Client: The target is a DUF211 domain-containing protein from Candidatus Lokiarchaeota: MIRRLVLDILKPFDPEINIVATELINRCKNSNDVSVNITVYEVDKLTTTCKVIIEGTHLDYDEIQEILISMNCVIHSLDQVVAGSKLVEDIDTPLD

The starting nanobody is: QVKLEESGGGLVQAGGSLRLSCAASERSDSINNMAWFRQAPGAEREFVAVIGWITGRIYYADSVKGRFTISRDNAKVTVYLQMNNLKREDTAVYFCAVEVLIRRGRLAELVEYWGQGTQVTVSS

Predicted structure:
């Protein structure tokens, strides 16, 4: 299971990052379990480079990519992935 | 490929007005924004104004704010630049630019297309 994604994205001038963050939270399947942080690194008048940190328990990379593309944002690179295993989820009990 | 056609340039006296137009002659899947840039001889191309296609967000360079107005016609896929109170330093070739998202399956990229430019000359 994917718990964190750190993305470097290219975003057009429009929409602004508050809209992008809101759409990510609202359109993910487990929306009440998803948190998003977007930081602007570089501004070109046509394109903005942003760092996107997404945290949750069952993140779907393909879903997140489609949401971003629907707002004309492009994933430039996937910089970090934090994943958990079934064994980590079962750690409250003895390993079988 | 998106093709851009600028028009409306010319010779004008200082303090005068011109209106530039730029039409996209082919439809594209996703236009993000359209913008105006300008380039004086021997200088780098500089930003003038941009209008977004999603929410209509507008931004101007400080040097033109209050004198220039950018607008759009979505049905014609056309952007306009109304230039008032023109100054000698506004003399340049004005370029229209468009940013589009291009998809090929799951791959996507932001691509810029540029017009040929239209000359604006402001005389004393």
């Amino acid at each position: 299971m994917i718990r964190r994604l750190v993305l470097d994205i290219l975003k057009p001038f429009d929409p602004e990052i508050n809209i992008v963050a809101t759409e990510l939270i609202n359109r993910c399947k487990n929306s009440n379990d998803v948190s998003v942080n977007i930081t602007v690194y570089e501004v070109d008048k046509l394109t903005t480079t942003c760092k996107v940190i997404i945290e949750g328990t069952h993140l779907d990379y393909d879903e997140i990519q489609e949401i971003l593309i629907s707002m004309n944002c492009v994933i430039h690179s996937l910089d970090q992935v934090v994943a958990g295993s079934k064994l980590v989820e079962d750690i409250d009990t003895p390993l079988d | 490929q998106v093709k851009l056609e600028e028009s409306g340039g010319g010779l004008v006296q200082a303090g005068g007005s011109l209106r530039l137009s730029c039409a996209a002659s082919e439809r594209s899947d996703s236009i993000n924004n359209m913008a105006w840039f300008r380039q004086a001889p021997g200088a780098e191309r500089e930003f003038v104004a941009v209008i977004g296609w999603i929410t209509g967000r507008i931004y101007y360079a400080d040097s033109v704010k209050g004198r220039f107005t950018i607008s759009r016609d979505n049905a014609k896929v056309t952007v306009y630049l109304q230039m008032n109170n023109l100054k000698r330093e506004d003399t340049a070739v004005y370029f229209c630019a468009v940013e589009v998202l291009i998809r090929r399956g799951r791959l996507a990229e932001l691509v810029e297309y540029w017009g040929q430019g239209t000359q604006v000359t402001v005389s004393s």

Where do they meet?

Consultant: Numbering runs sequentially along each chain, with no antibody scheme. All structures and outcomes here are computed, and none has experimental support. The nanobody's CDR2 lies against a target loop carrying Phe13, Asp14 and Glu16. CDR1 reaches target Pro12, Leu46 and Asn72, while CDR3 covers a largely nonpolar surface including Leu10, Leu46, Ile69 and Val74. This design is our initial reference.

Client: What happens with Val50 to Tyr and Arg57 to Tyr, both in CDR2?

Consultant: Predicted affinity falls sharply. In the reference, both residues rest against target Phe13, and Arg57 also hydrogen-bonds to its backbone and forms a salt bridge with Glu16. The mutant has no reliable pose. Crowding and the lost charge are plausible causes, but the pair cannot separate them.

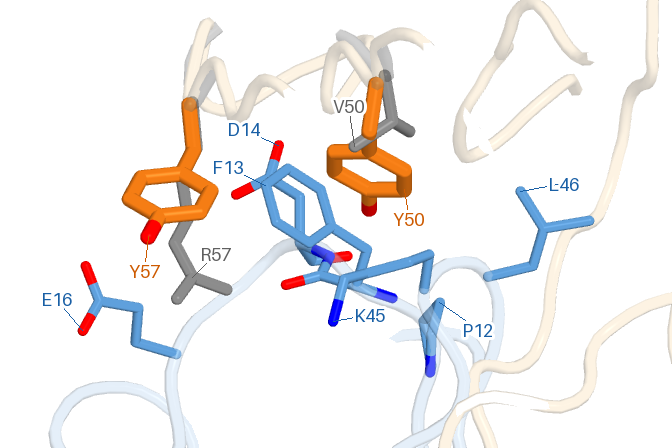
Val50 to Tyr and Arg57 to Tyr laid onto the reference pose near target Phe13, Asp14 and Glu16, with old side chains gray, new ones orange and target residues blue. Each close-up shows one of several predicted models, with close polar atoms joined by dashes; some don't hold up in repeat predictions, and the text doesn't count them.

Client: And Ile54 to Val with Thr55 to Tyr?

Consultant: The predicted effect is negative. Both CDR2 residues originally pack against target Asp14 and hydrogen-bond to it through their backbones, with Thr55 adding a side-chain bond. Val54 hardly reaches Asp14. Tyr55 keeps its backbone bond and gains contact with target Pro15, but the side-chain bond goes. A looser hold on the aspartate may explain the result.

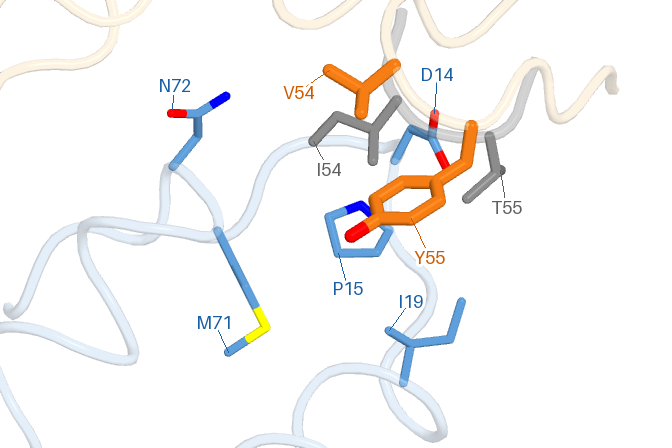
Ile54 to Val and Thr55 to Tyr, with target Asp14 and Pro15.

Client: What about Gly52 to Asn, in the same loop?

Consultant: It is predicted to be damaging. Gly52 only grazes target Phe13 and Asp14, whereas Asn52 packs against Asp14 and hydrogen-bonds to it. However, binder Asn32 leaves target Pro12, and binder Asn33 loses its bond to the backbone of target Leu46. Making room for a side chain may cost more than the new bond returns.

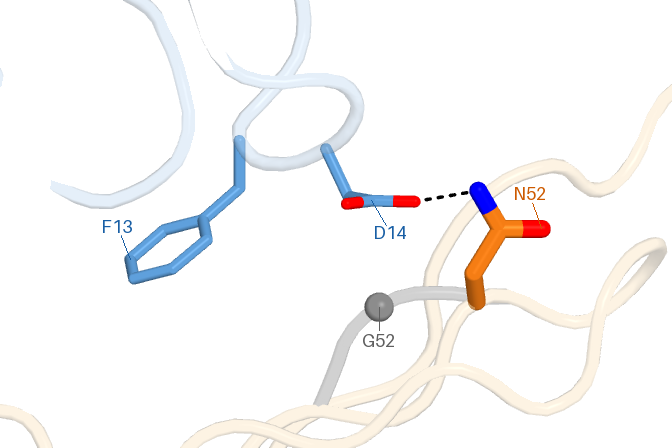
Gly52 to Asn, beside target Phe13 and Asp14.

Client: How does Ile31 to Thr fare in CDR1?

Consultant: It is predicted to be tolerated, with no clear change, so the reference stays. Ile31 just brushes target Asn72, and Thr31 makes no consistent contact. A residue this peripheral probably has little to lose by becoming smaller and more polar.

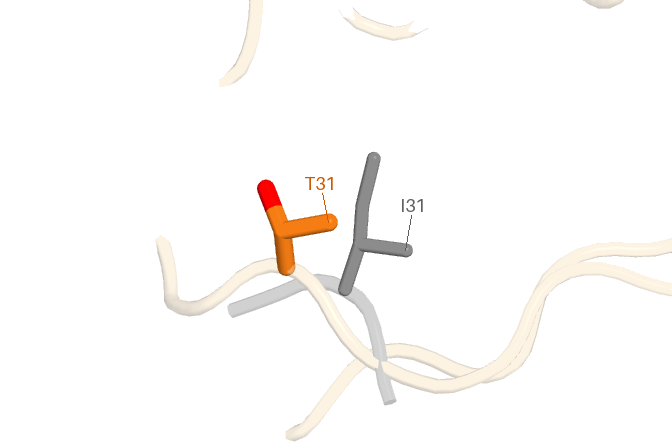
Ile31 to Thr, with no target residue near enough to draw.

Client: Suppose we combine Arg57 to Leu with Leu110 to Lys in CDR3.

Consultant: Predicted affinity falls. Leu57 still touches target Phe13, Asp14 and Glu16, but cannot make arginine's hydrogen bond or salt bridge. Lys110 exchanges leucine's packing on target Leu10 and Val74 for a salt bridge with Asp44, and the pose shifts. That new charge pair apparently fails to cover the combined losses.

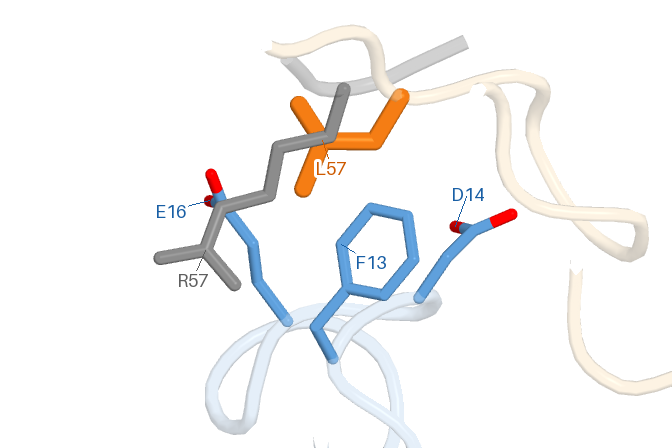
Arg57 to Leu, with target Phe13, Asp14 and Glu16.

Client: What do Asn32 to Lys and Val50 to Leu do together?

Consultant: They are predicted to be severely damaging, and no dependable pose emerges. Asn32 in CDR1 normally sits against target Pro12 and hydrogen-bonds to Asn72, while Val50 meets target Phe13. Both replacements are longer and may fit poorly, though neither can be blamed individually.

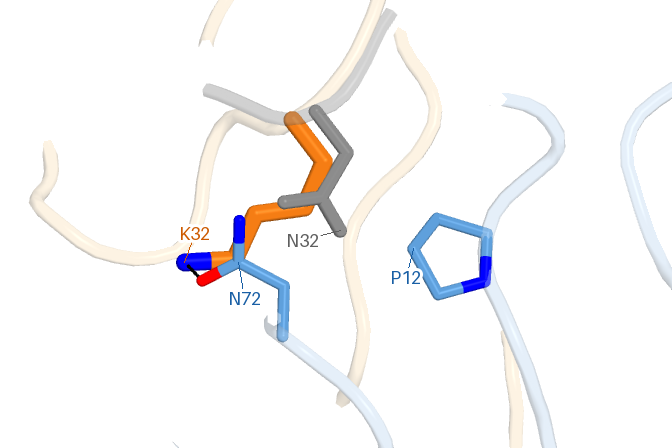
Asn32 to Lys, near target Pro12 and Asn72.

Client: And Arg57 to Leu paired with Leu110 to Phe?

Consultant: The predicted effect is strongly negative, with no trustworthy pose to inspect. Leu57 again removes arginine's polar bonding, but it fared less badly alongside Lys110. In this background, then, phenylalanine is the poorer choice at 110. Perhaps a rigid ring cannot fit where leucine meets target Leu10 and Val74, whereas flexible lysine can turn away.

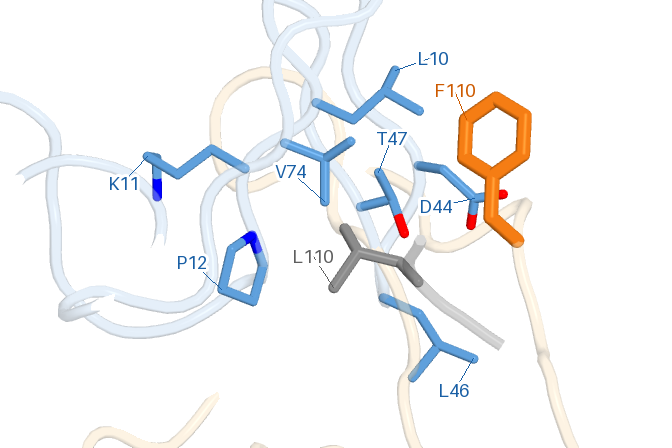
Leu110 to Phe laid onto the reference pose, near target Leu10, Asp44 and Val74.

Client: What does Gly52 to Arg give?

Consultant: Predicted affinity falls steeply. Arginine might seem a natural partner for target Asp14, which glycine scarcely touches, yet the complex cannot be placed with confidence. Taken with Asn52, this suggests that the position has little room, or that CDR2 needs glycine's backbone flexibility.

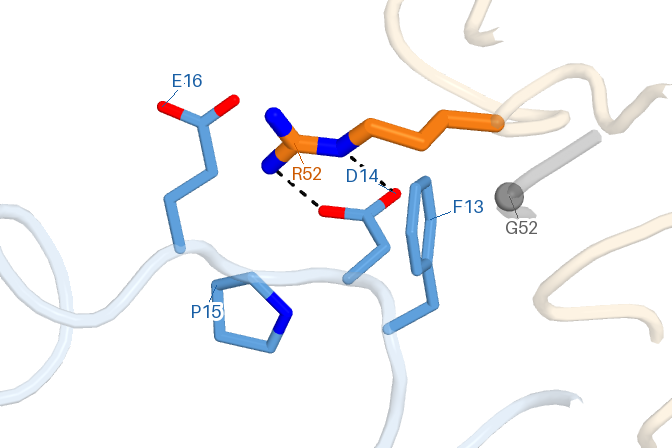
Gly52 to Arg, beside target Phe13, Asp14, Pro15 and Glu16.

Client: What about Arg57 to Tyr by itself?

Consultant: That edit is predicted to be highly damaging and leaves the pose unresolved. Tyrosine lacks the positive charge that pairs with target Glu16, and its ring may sit badly against Phe13 and Asp14. It could account for the earlier double tyrosine result unaided, so Tyr50 remains an open question.

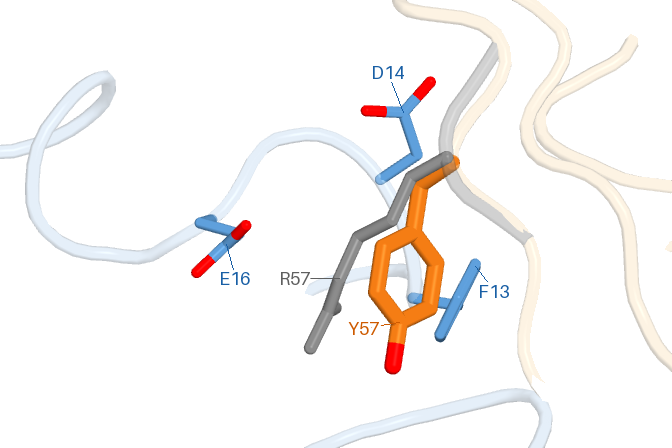
Arg57 to Tyr laid onto the reference pose, with target Phe13, Asp14 and Glu16.

Client: And Arg57 to Met?

Consultant: The predicted effect is negative, though milder than with tyrosine. Flexible methionine preserves the packing on target Phe13, Asp14 and Glu16, but loses the salt bridge and the bond to the Phe13 backbone. Arginine's polar tip therefore seems worth having, even near the like charge of target Lys11.

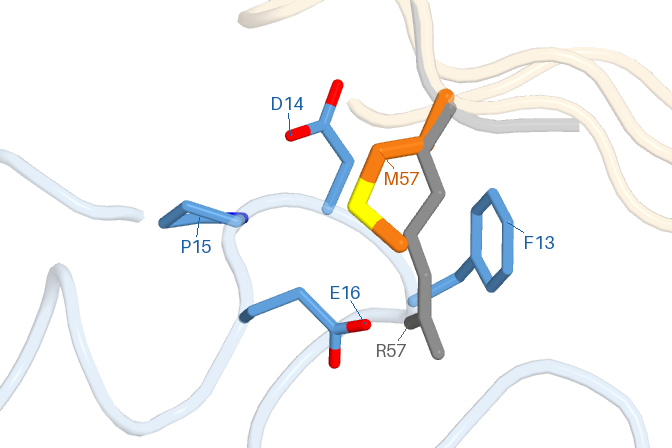
Arg57 to Met, with target Phe13, Asp14, Pro15 and Glu16.

Client: How about Asn32 to Gln with Asn33 to Tyr in CDR1?

Consultant: Predicted affinity falls a long way. The two asparagines hydrogen-bond to target Asn72 and the Leu46 backbone, respectively. The mutant yields no credible pose, so its contacts offer no explanation. Larger side chains might disrupt these short-range bonds, but either edit could be responsible.

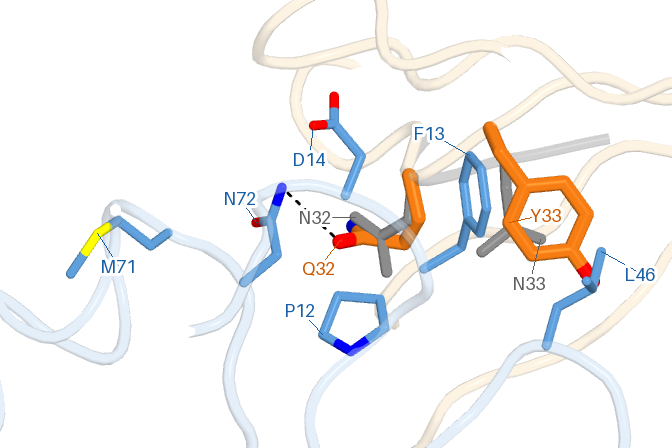
Asn32 to Gln and Asn33 to Tyr, near target Pro12, Leu46 and Asn72.

Client: What happens with Glu99 to Leu in CDR3?

Consultant: Predicted affinity rises, and this mutant becomes the reference. Glu99 hydrogen-bonds to target Thr47, but lies against nonpolar Pro12 and Leu46. Leu99 keeps the Leu46 contact, probably without the cost of partly burying a charge. The pose also shifts: binder Val50 reaches target Leu46, binder Asn33 bonds to the backbone of target Asp14, and binder Asn32 lets go of target Pro12 and Asn72. The gain may therefore extend beyond the edited residue.

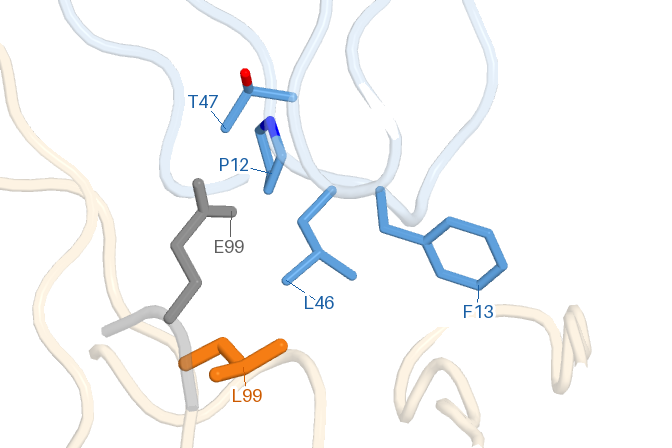
Glu99 to Leu, with target Pro12, Phe13, Leu46 and Thr47.

Client: With Leu99 in place, what about Leu101 to Phe in CDR3?

Consultant: Predicted affinity is essentially unchanged, and the edit is not kept. In this reference, Leu101 packs on target Leu10, Lys11 and Pro12, and its backbone bonds to Asn72. Phe101 instead lies against target Ile69, Asn72 and Val74 as the pose moves again. It looks like an even trade of one patch for another.

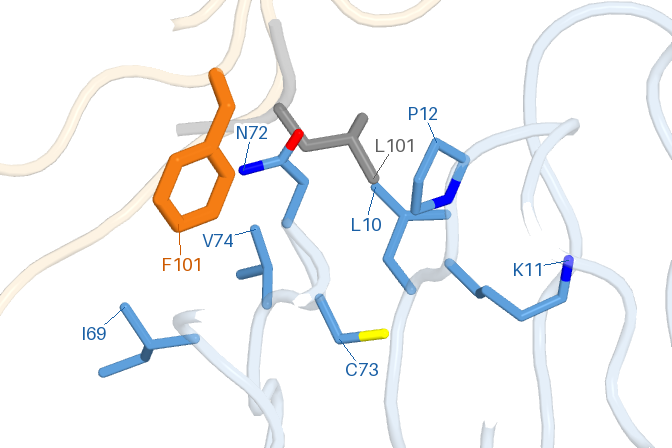
Leu101 to Phe, among target Leu10, Pro12, Ile69, Asn72 and Val74.

Client: And Asn33 to Ser in CDR1 with Ala108 to Pro in CDR3?

Consultant: The pair is predicted to be advantageous, and both join Leu99 in the reference. Ser33 touches target Phe13, giving up asparagine's contact with Asp14. The pose shifts, and binder Asn32 takes over the bond to the Asp14 backbone while regaining target Pro12. Pro108 rests on target Ile69, whereas alanine lay against Leu10 and Val74. Serine may make room for its neighbor, and proline may stiffen CDR3, but their contributions cannot be separated.

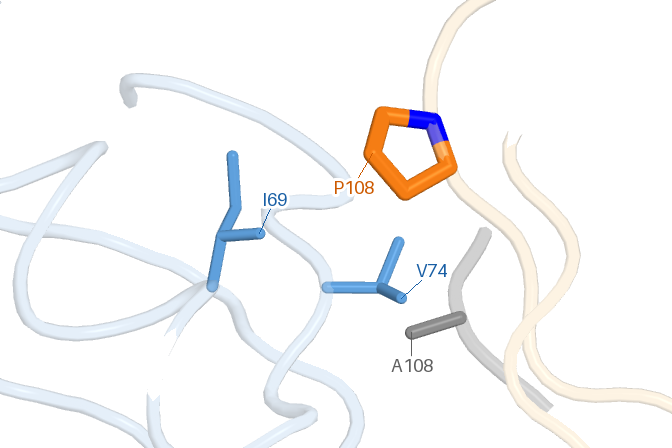
Ala108 to Pro, with the old binder laid onto the new pose beside target Ile69 and Val74.

Client: What does Asn32 to Leu do in that background?

Consultant: The predicted effect is heavily negative. Asn32 now bridges two target loops, hydrogen-bonding to the Asp14 backbone and to Asn72. Leucine still packs on target Pro12 and touches Asn72, but makes neither bond. Binder Trp53 and Ile54 also lose their backbone bonds to Asp14, suggesting that the amide helps hold a wider network together in this pose.

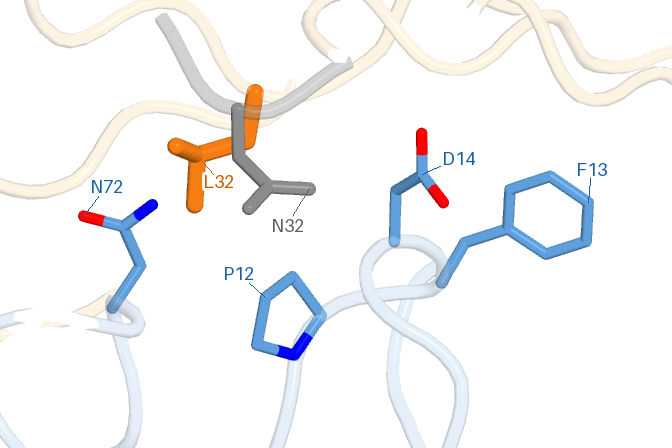
Asn32 to Leu, with target Pro12, Phe13, Asp14 and Asn72.

Client: And Leu101 to Phe, with Ser33 and Pro108 present?

Consultant: Here predicted affinity rises, and the edit is kept. In this reference, Leu101 packs only on target Asn72. The larger ring retains that contact and adds nonpolar Ile69. Earlier, phenylalanine displaced a well-packed leucine, while now it has little to give up, which may explain the different outcomes.

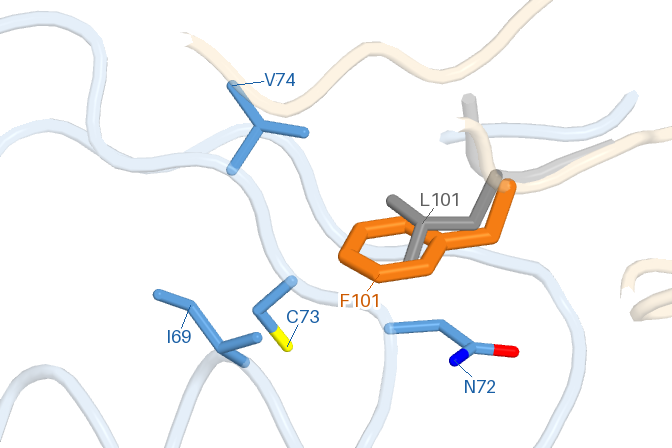
Leu101 to Phe, with target Ile69, Asn72, Cys73 and Val74.

Client: Which design comes out best overall?

Consultant: The one carrying Asn33 to Ser, Glu99 to Leu, Leu101 to Phe and Ala108 to Pro. Its predicted affinity is far above the starting design's, and its interface is modelled with confidence.

Its sequence is: QVKLEESGGGLVQAGGSLRLSCAASERSDSINSMAWFRQAPGAEREFVAVIGWITGRIYYADSVKGRFTISRDNAKVTVYLQMNNLKREDTAVYFCAVLVFIRRGRLPELVEYWGQGTQVTVSS

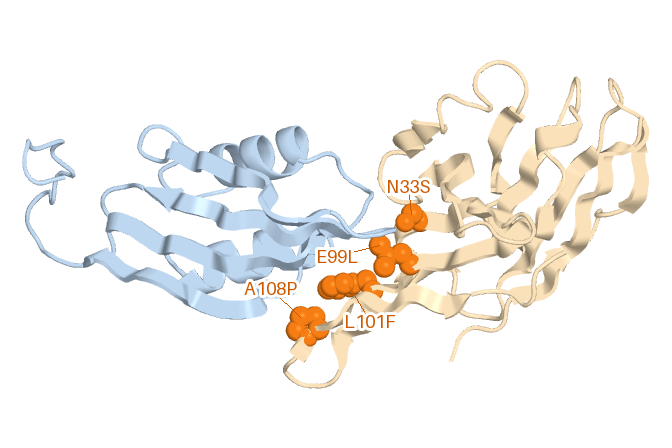
The final complex, with the target pale blue, the binder pale orange and side chains that differ from the start as orange spheres.

Client: So what does this target want from a binder?

Consultant: The predictions favor precise polar contacts around the target's Phe13 to Glu16 loop. Asp14 takes backbone hydrogen bonds from binder residues 53 through 56, plus one from the Thr55 side chain. The binder does best with a short amide at 32 linking target Asp14 and Asn72, arginine at 57 pairing with Glu16, and glycine at 52.

On CDR3, they favor fitted nonpolar side chains: Leu99 against target Pro12 and Leu46, Leu110 against Leu10 and Val74, and Phe101 beside Pro108 against Ile69, with the ring helping only in the background containing Ser33 and Pro108.

They argue against adding a side chain at binder position 52, removing the charge at 57, putting leucine at 32 or keeping glutamate at 99. Enlarging 33 or 50 and replacing Leu110 also look risky, though that evidence comes only from paired edits.